The target is a DUF1653 domain-containing protein from an unclassified Cyanobacterium.

Target sequence: MSFFKPSEIVCLDNQNRSLYCEIIDVITQQNKCWVRPLMLVNFIQQDQYEKAVKNIDDLRHTSDLLWSTNCFRPVFDTEYITFCGQLPEFEFDDKKILTAKKTLRHFIQDLWLFNSK

Starting minibinder: NKKRRLLKLLKQLKEEKEEFFEDLISIAKSSKHKISEKRIKKFAKDNQEMFNEMEQDLIEALKSQ

The two are predicted to dock like this:
């Protein structure tokens, strides 16, 4: 049984990238969450104990995802607010939307590669 | 090698696509959920487009190998 609820912010981490999403619904029967991507935070490893933000990709106009509940970590408001403030004001721009969709596709493909045997 | 990785991604893509639509059909048939049919249809359309774009990207990458 999942403890996640609609509207909560959750995260998928892979290597030095973190995909922040909003939960739309929890599909308990399939052990899946329906999520809306918000942003991808890219880090650079500075040393063993510290990472720095390289850049943040705005993913608010990409595709919703259906993803295994167990893959998400919960996100506290202070973490999300820190990164959300670095997003620019939203603008409709077809090139930015296409780039964001490509970025999401590549992140998903990397998740598949990391988790594939 | 890059070609082997691309072929693994194509196989994974087909499996993930199949699982996604099986799950979505099950969600649509359930009378328990609160999500509208319109929203489910949009979810299906957007993901079909994403899977098509991924497949096209992978096929083009394979041709360049």
């Amino acid at each position: 049984m999942s403890f996640f609820k609609p509207s909560e912010i959750v995260c998928l981490d892979n290597q030095n990238r973190s995909l922040y999403c909003e939960i739309i619904d929890v599909i308990t029967q399939q052990n899946k969450c329906w999520v809306r991507p918000l942003m991808l935070v890219n880090f650079i490893q500075q040393d063993q104990y510290e990472k720095a933000v390289k850049n943040i990709d705005d993913l608010r106009h990409t595709s919703d995802l259906l993803w295994s509940t167990n893959c998400f970590r919960p996100v506290f408001d202070t973490e999300y607010i820190t990164f959300c403030g670095q997003l620019p004001e939203f603008e409709f721009d077809d090139k930015k939307i296409l780039t964001a969709k490509k970025t999401l596709r590549h992140f998903i493909q990397d998740l598949w590669l990391f988790n594939s045997k | 090698n890059k070609k082997r990785r691309l072929l693994k991604l194509l196989k994974q893509l087909k499996e993930e696509k199949e699982e996604f639509f099986e799950d979505l059909i099950s969600i649509a048939k359930s009378s328990k959920h609160k999500i509208s049919e319109k929203r489910i249809k949009k979810f299906a359309k957007d993901n079909q487009e994403m899977f098509n774009e991924m497949e096209q990207d992978l096929i083009e990458a394979l041709k360049s190998q």

All structures and binding outcomes here were computed, not measured.

The first mutant combined S30Q, at a binder loop position with no steady contact, and E53K, where glutamate lay against target R105. Introducing them sharply lowered predicted binding. Q30 only grazed target Q29, while K53 stayed against R105. Putting a positive charge beside that arginine was a plausible cause.

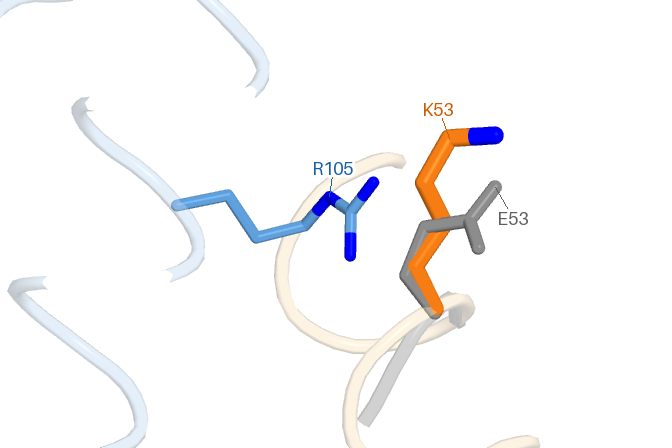
E53K beside target R105, with the old binder laid onto the new pose, the old side chain gray, the new orange and the target blue. These views use one predicted model apiece and draw its polar contacts as dashes; the text counts only contacts that most of the models share.

Next came L9A and D46T. Binder L9 rested on target Q109, W112 and L113, and D46 hydrogen-bonded to S63. The modelled verdict was strongly destabilizing. T46 still bonded to S63, but A9 reached only L113, suggesting alanine was too small to cover this largely hydrophobic patch.

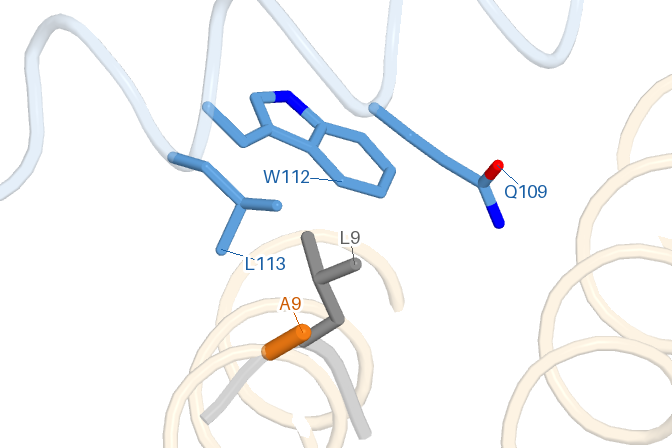
L9A with target Q109, W112 and L113.

R5Y and L13Y replaced residues touching target L113 and W112, respectively. The prediction was very unfavorable. Y5 hardly reached L113, and although Y13 kept W112, binder Q12 lost it. The rings may have fitted poorly along this helix.

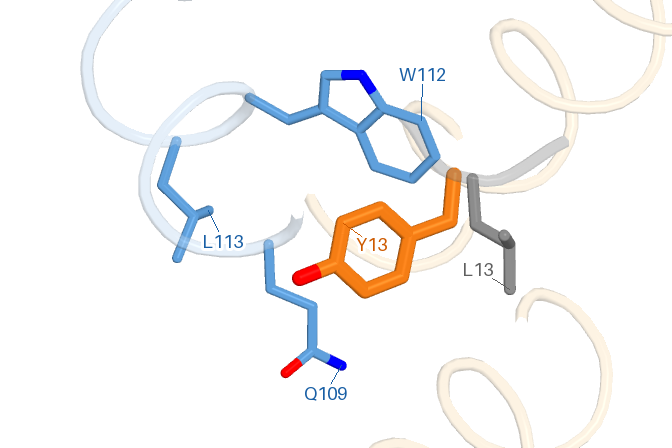
L13Y with target Q109, W112 and L113.

L9M changed the leucine on the target's W112 patch, and I35T a loop residue against D25 and W34. Introducing them lowered predicted binding. M9 lost W112 and T35 lost D25, so thinner coverage at either site could have been responsible.

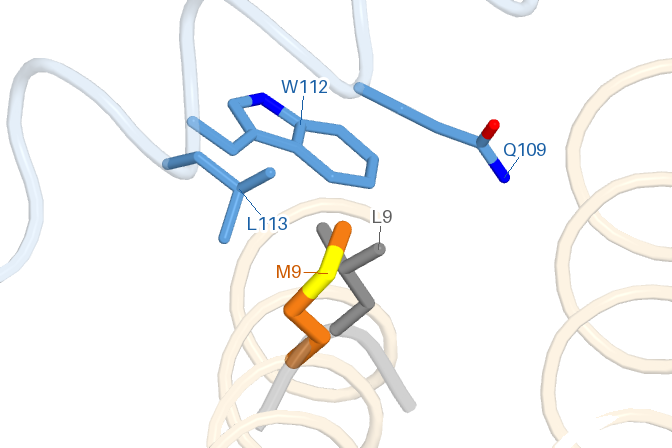
L9M with target Q109, W112 and L113.

E16A and F20R altered contacts with target W112 and L66, respectively. This mutant was computed to be strongly destabilizing. Both contacts survived, and R20 added a hydrogen bond to L66's backbone, but binder E19 lost its salt bridge to target K32. Bringing a charge against the leucine may have cost more than the bond repaid.

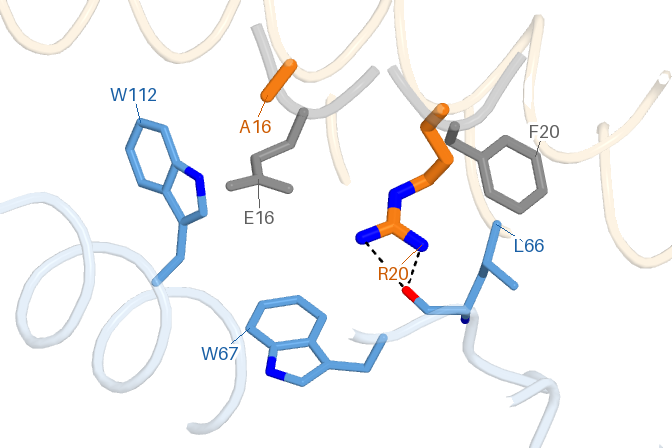
F20R and E16A with target L66, W67 and W112.

R5I changed the residue on target L113, and F43R a ring nestled among W34, D64, L65 and L66. The predicted verdict was very unfavorable. The binder could not be placed reliably, leaving no contacts to interpret, though burying arginine in a mostly hydrophobic site would likely be costly.

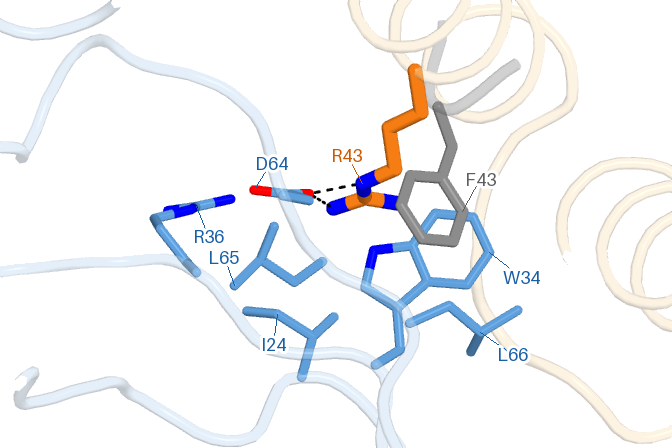
F43R with target I24, W34, R36, D64, L65 and L66.

L9I revisited the target's W112 patch, alongside N47E, where asparagine hydrogen-bonded to the backbone of target D64. Introducing the pair reduced expected binding. I9 just brushed W112, and E47 lost the bond. Isoleucine's branching may have fitted poorly, and glutamate cannot donate a hydrogen bond as asparagine can.

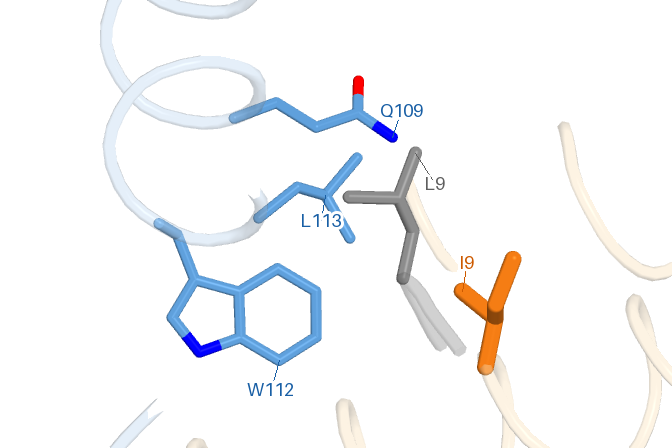
L9I with target Q109, W112 and L113.

F43M changed the ring between target W34 and L66, while D57E lengthened an acid salt-bridged to R105. The modelled verdict was stabilizing, making this the best design so far, and both swaps were carried forward. M43 kept the ring's partners, and E57 kept its bridge while adding a hydrogen bond to H106. Binder L24 and I27 also settled against target W34. Methionine's flexibility or glutamate's reach could have helped.

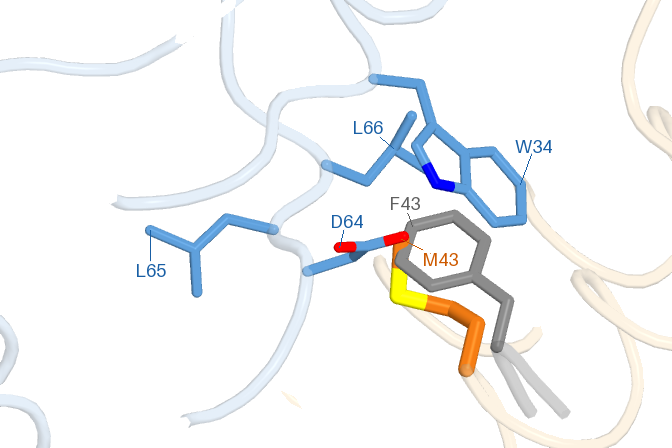
F43M with target W34, D64, L65 and L66.

On that background came L9Y and L24V. Binder L9 now only skimmed target Q109 and W112, while L24 leaned on W34. The predicted verdict was neutral, and neither swap was kept. Y9 lay against L113, and V24 lost W34. Either both changes were tolerated or their effects offset each other.

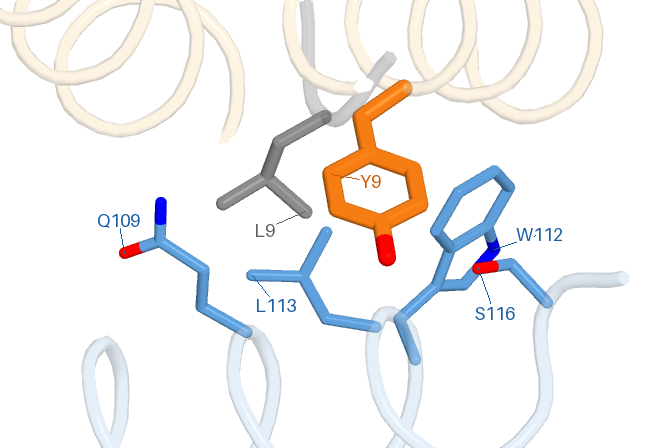
L9Y with target Q109, W112, L113 and S116.

M43Q and M50I replaced the methionines in the target's W34 site and against R105, respectively. Introducing them cut predicted binding sharply. Q43 lost L66, while I50 stayed on R105. New hydrogen bonds elsewhere did not compensate, perhaps because a polar amide suited the hydrophobic site poorly.

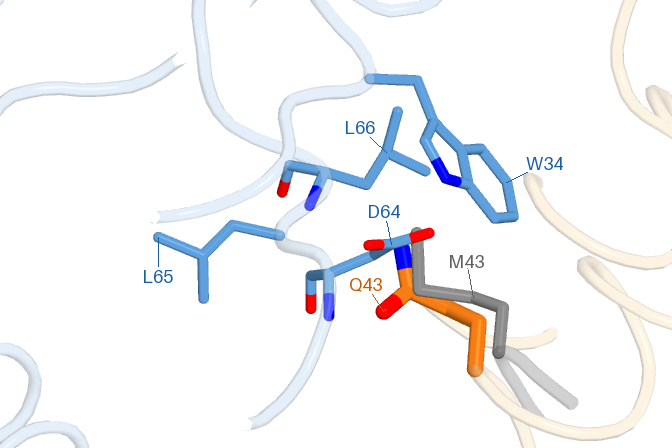
M43Q with target W34, D64, L65 and L66.

L13M changed a residue on target W112, and S26E a serine hydrogen-bonded to Q30. The mutant was computed to be neutral and was not retained. M13 held W112, while E26 lost the bond, suggesting that methionine could stand in for leucine and that the bond was dispensable.

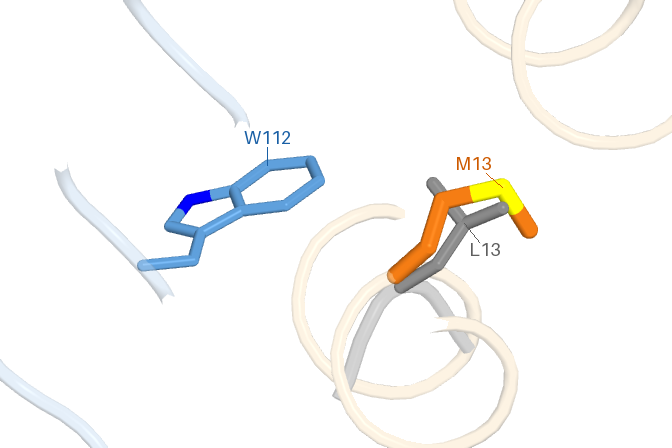
L13M with target W112.

M43F restored the original ring by target W34, paired with M50S at the R105 contact. The prediction was very unfavorable against the best design so far. F43 kept methionine's partners, but S50 scarcely reached R105, and binder F20 lost L66. Serine may have been too short, though the reversion could also have contributed.

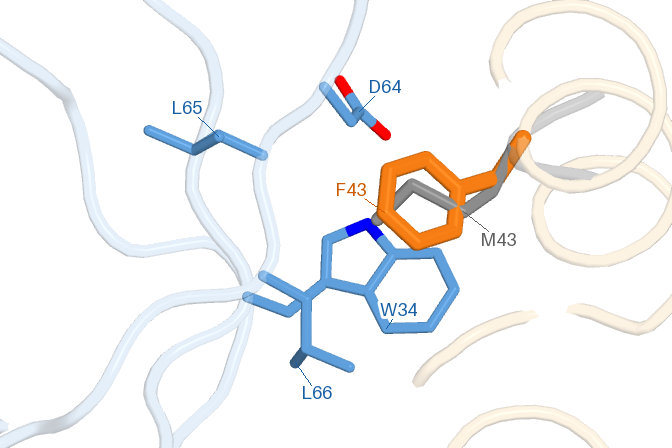
M43F with target W34, D64, L65 and L66.

Then came I35F and R39Y. Binder I35 touched target D25 and W34, while R39 touched I24 and W34 and bridged to D64, close to the like-charged R36. Introducing them left predicted binding intact, and neither was adopted. F35 added I24 and Y39 hydrogen-bonded to R36, but the bridge disappeared and binder I27 and I40 left W34. Gains and losses apparently balanced.

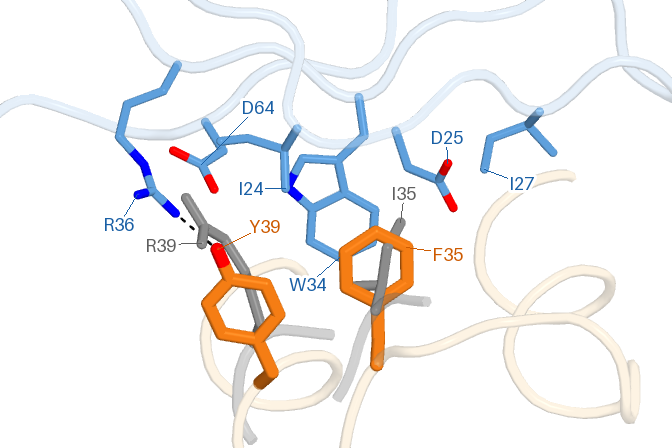
R39Y and I35F with target I24, D25, I27, W34, R36 and D64.

I40N and E53Q altered contacts with target W34 and R105, respectively. The modelled verdict was strongly destabilizing. Both contacts persisted, and Q53 even hydrogen-bonded to R105, so the contacts explained little. Placing a polar group on tryptophan or removing a charge near arginine could each have hurt.

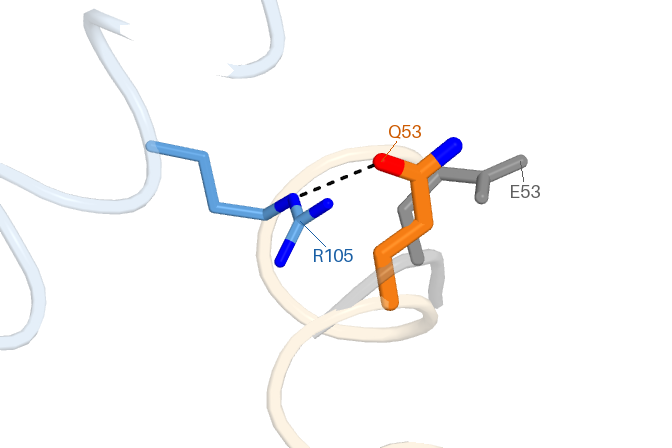
E53Q with target R105.

M50K and E53Q changed two residues lying against target R105. The predicted verdict was unfavorable. K50 made only glancing contact with R105 and I108, while Q53 stayed on R105. Both swaps made this face less negative, which probably weakened its attraction to the arginine.

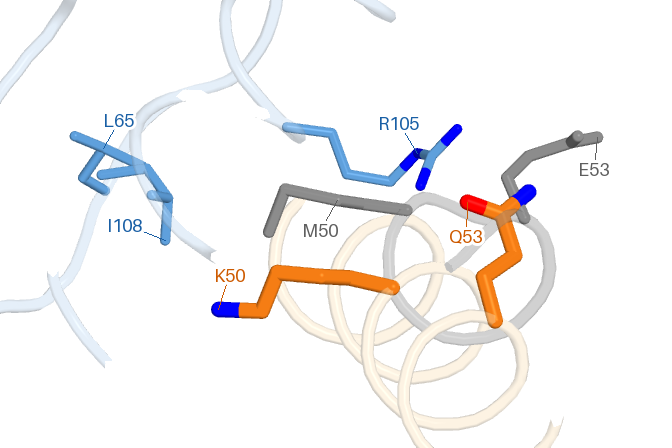
M50K and E53Q with target L65, R105 and I108.

K8L changed a position without steady target contact, and M50E the methionine on target R105. Introducing them raised predicted binding, and both were carried forward in the new best design so far. L8 only brushed L113, whereas E50 and the unchanged E53 both formed salt bridges with R105. Charge pairing seemed the likelier explanation, though neither swap was tested alone.

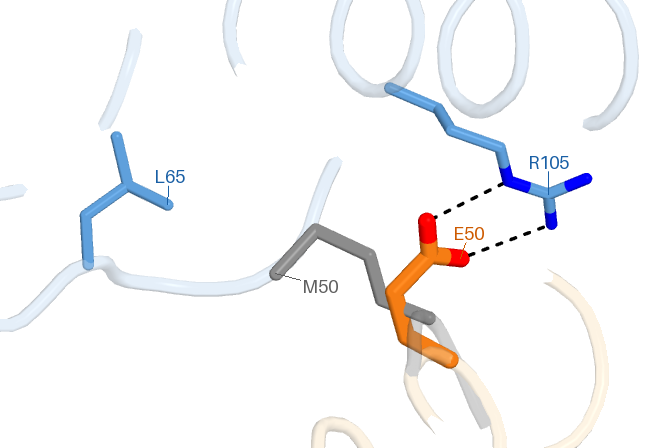
M50E with target L65 and R105.

F20V shrank the ring on target L66, and E50L replaced an acid bridged to R105. The computed verdict was strongly destabilizing. V20 had no steady contact, and L50 touched R105 without pairing with its charge. Either loss could have accounted for the drop.

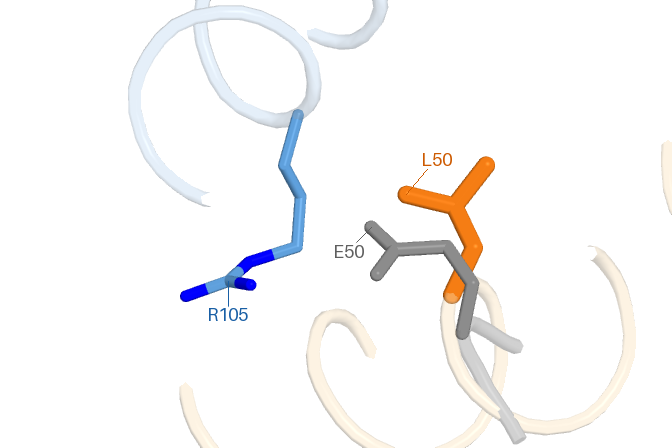
E50L with target R105.

The overall best carried K8L, F43M, M50E and D57E. It was predicted to bind better than the start, with a confidently modelled interface.

Final sequence: NKKRRLLLLLKQLKEEKEEFFEDLISIAKSSKHKISEKRIKKMAKDNQEEFNEMEQELIEALKSQ

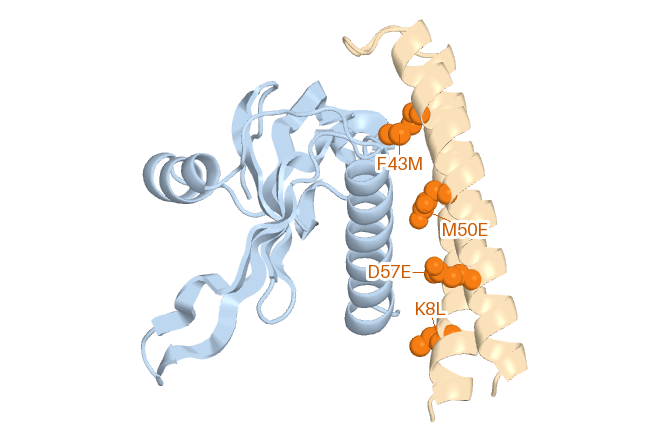
The final complex, with the target pale blue, the binder pale orange and side chains differing from the start as orange spheres.

Since the swaps came in pairs, single-position preferences remain inferences. The predictions favor hydrophobic coverage of the target's W34 and L66, with methionine at binder position 43, phenylalanine at 20 and nonpolar residues at 27, 35 and 40. On the target's W112 and L113 patch, they favor leucine at binder positions 9 and 13, with tyrosine at 9 and methionine at 13 apparently tolerated. Around target R105 they favor glutamates at binder positions 50, 53 and 57, while binder E19 and D23 pair with target K32.

The predictions argue against polar or charged side chains at binder positions 20, 40 and 43, against shrinking 9, 20 or 50, and against removing acids or adding lysines beside the target's R105.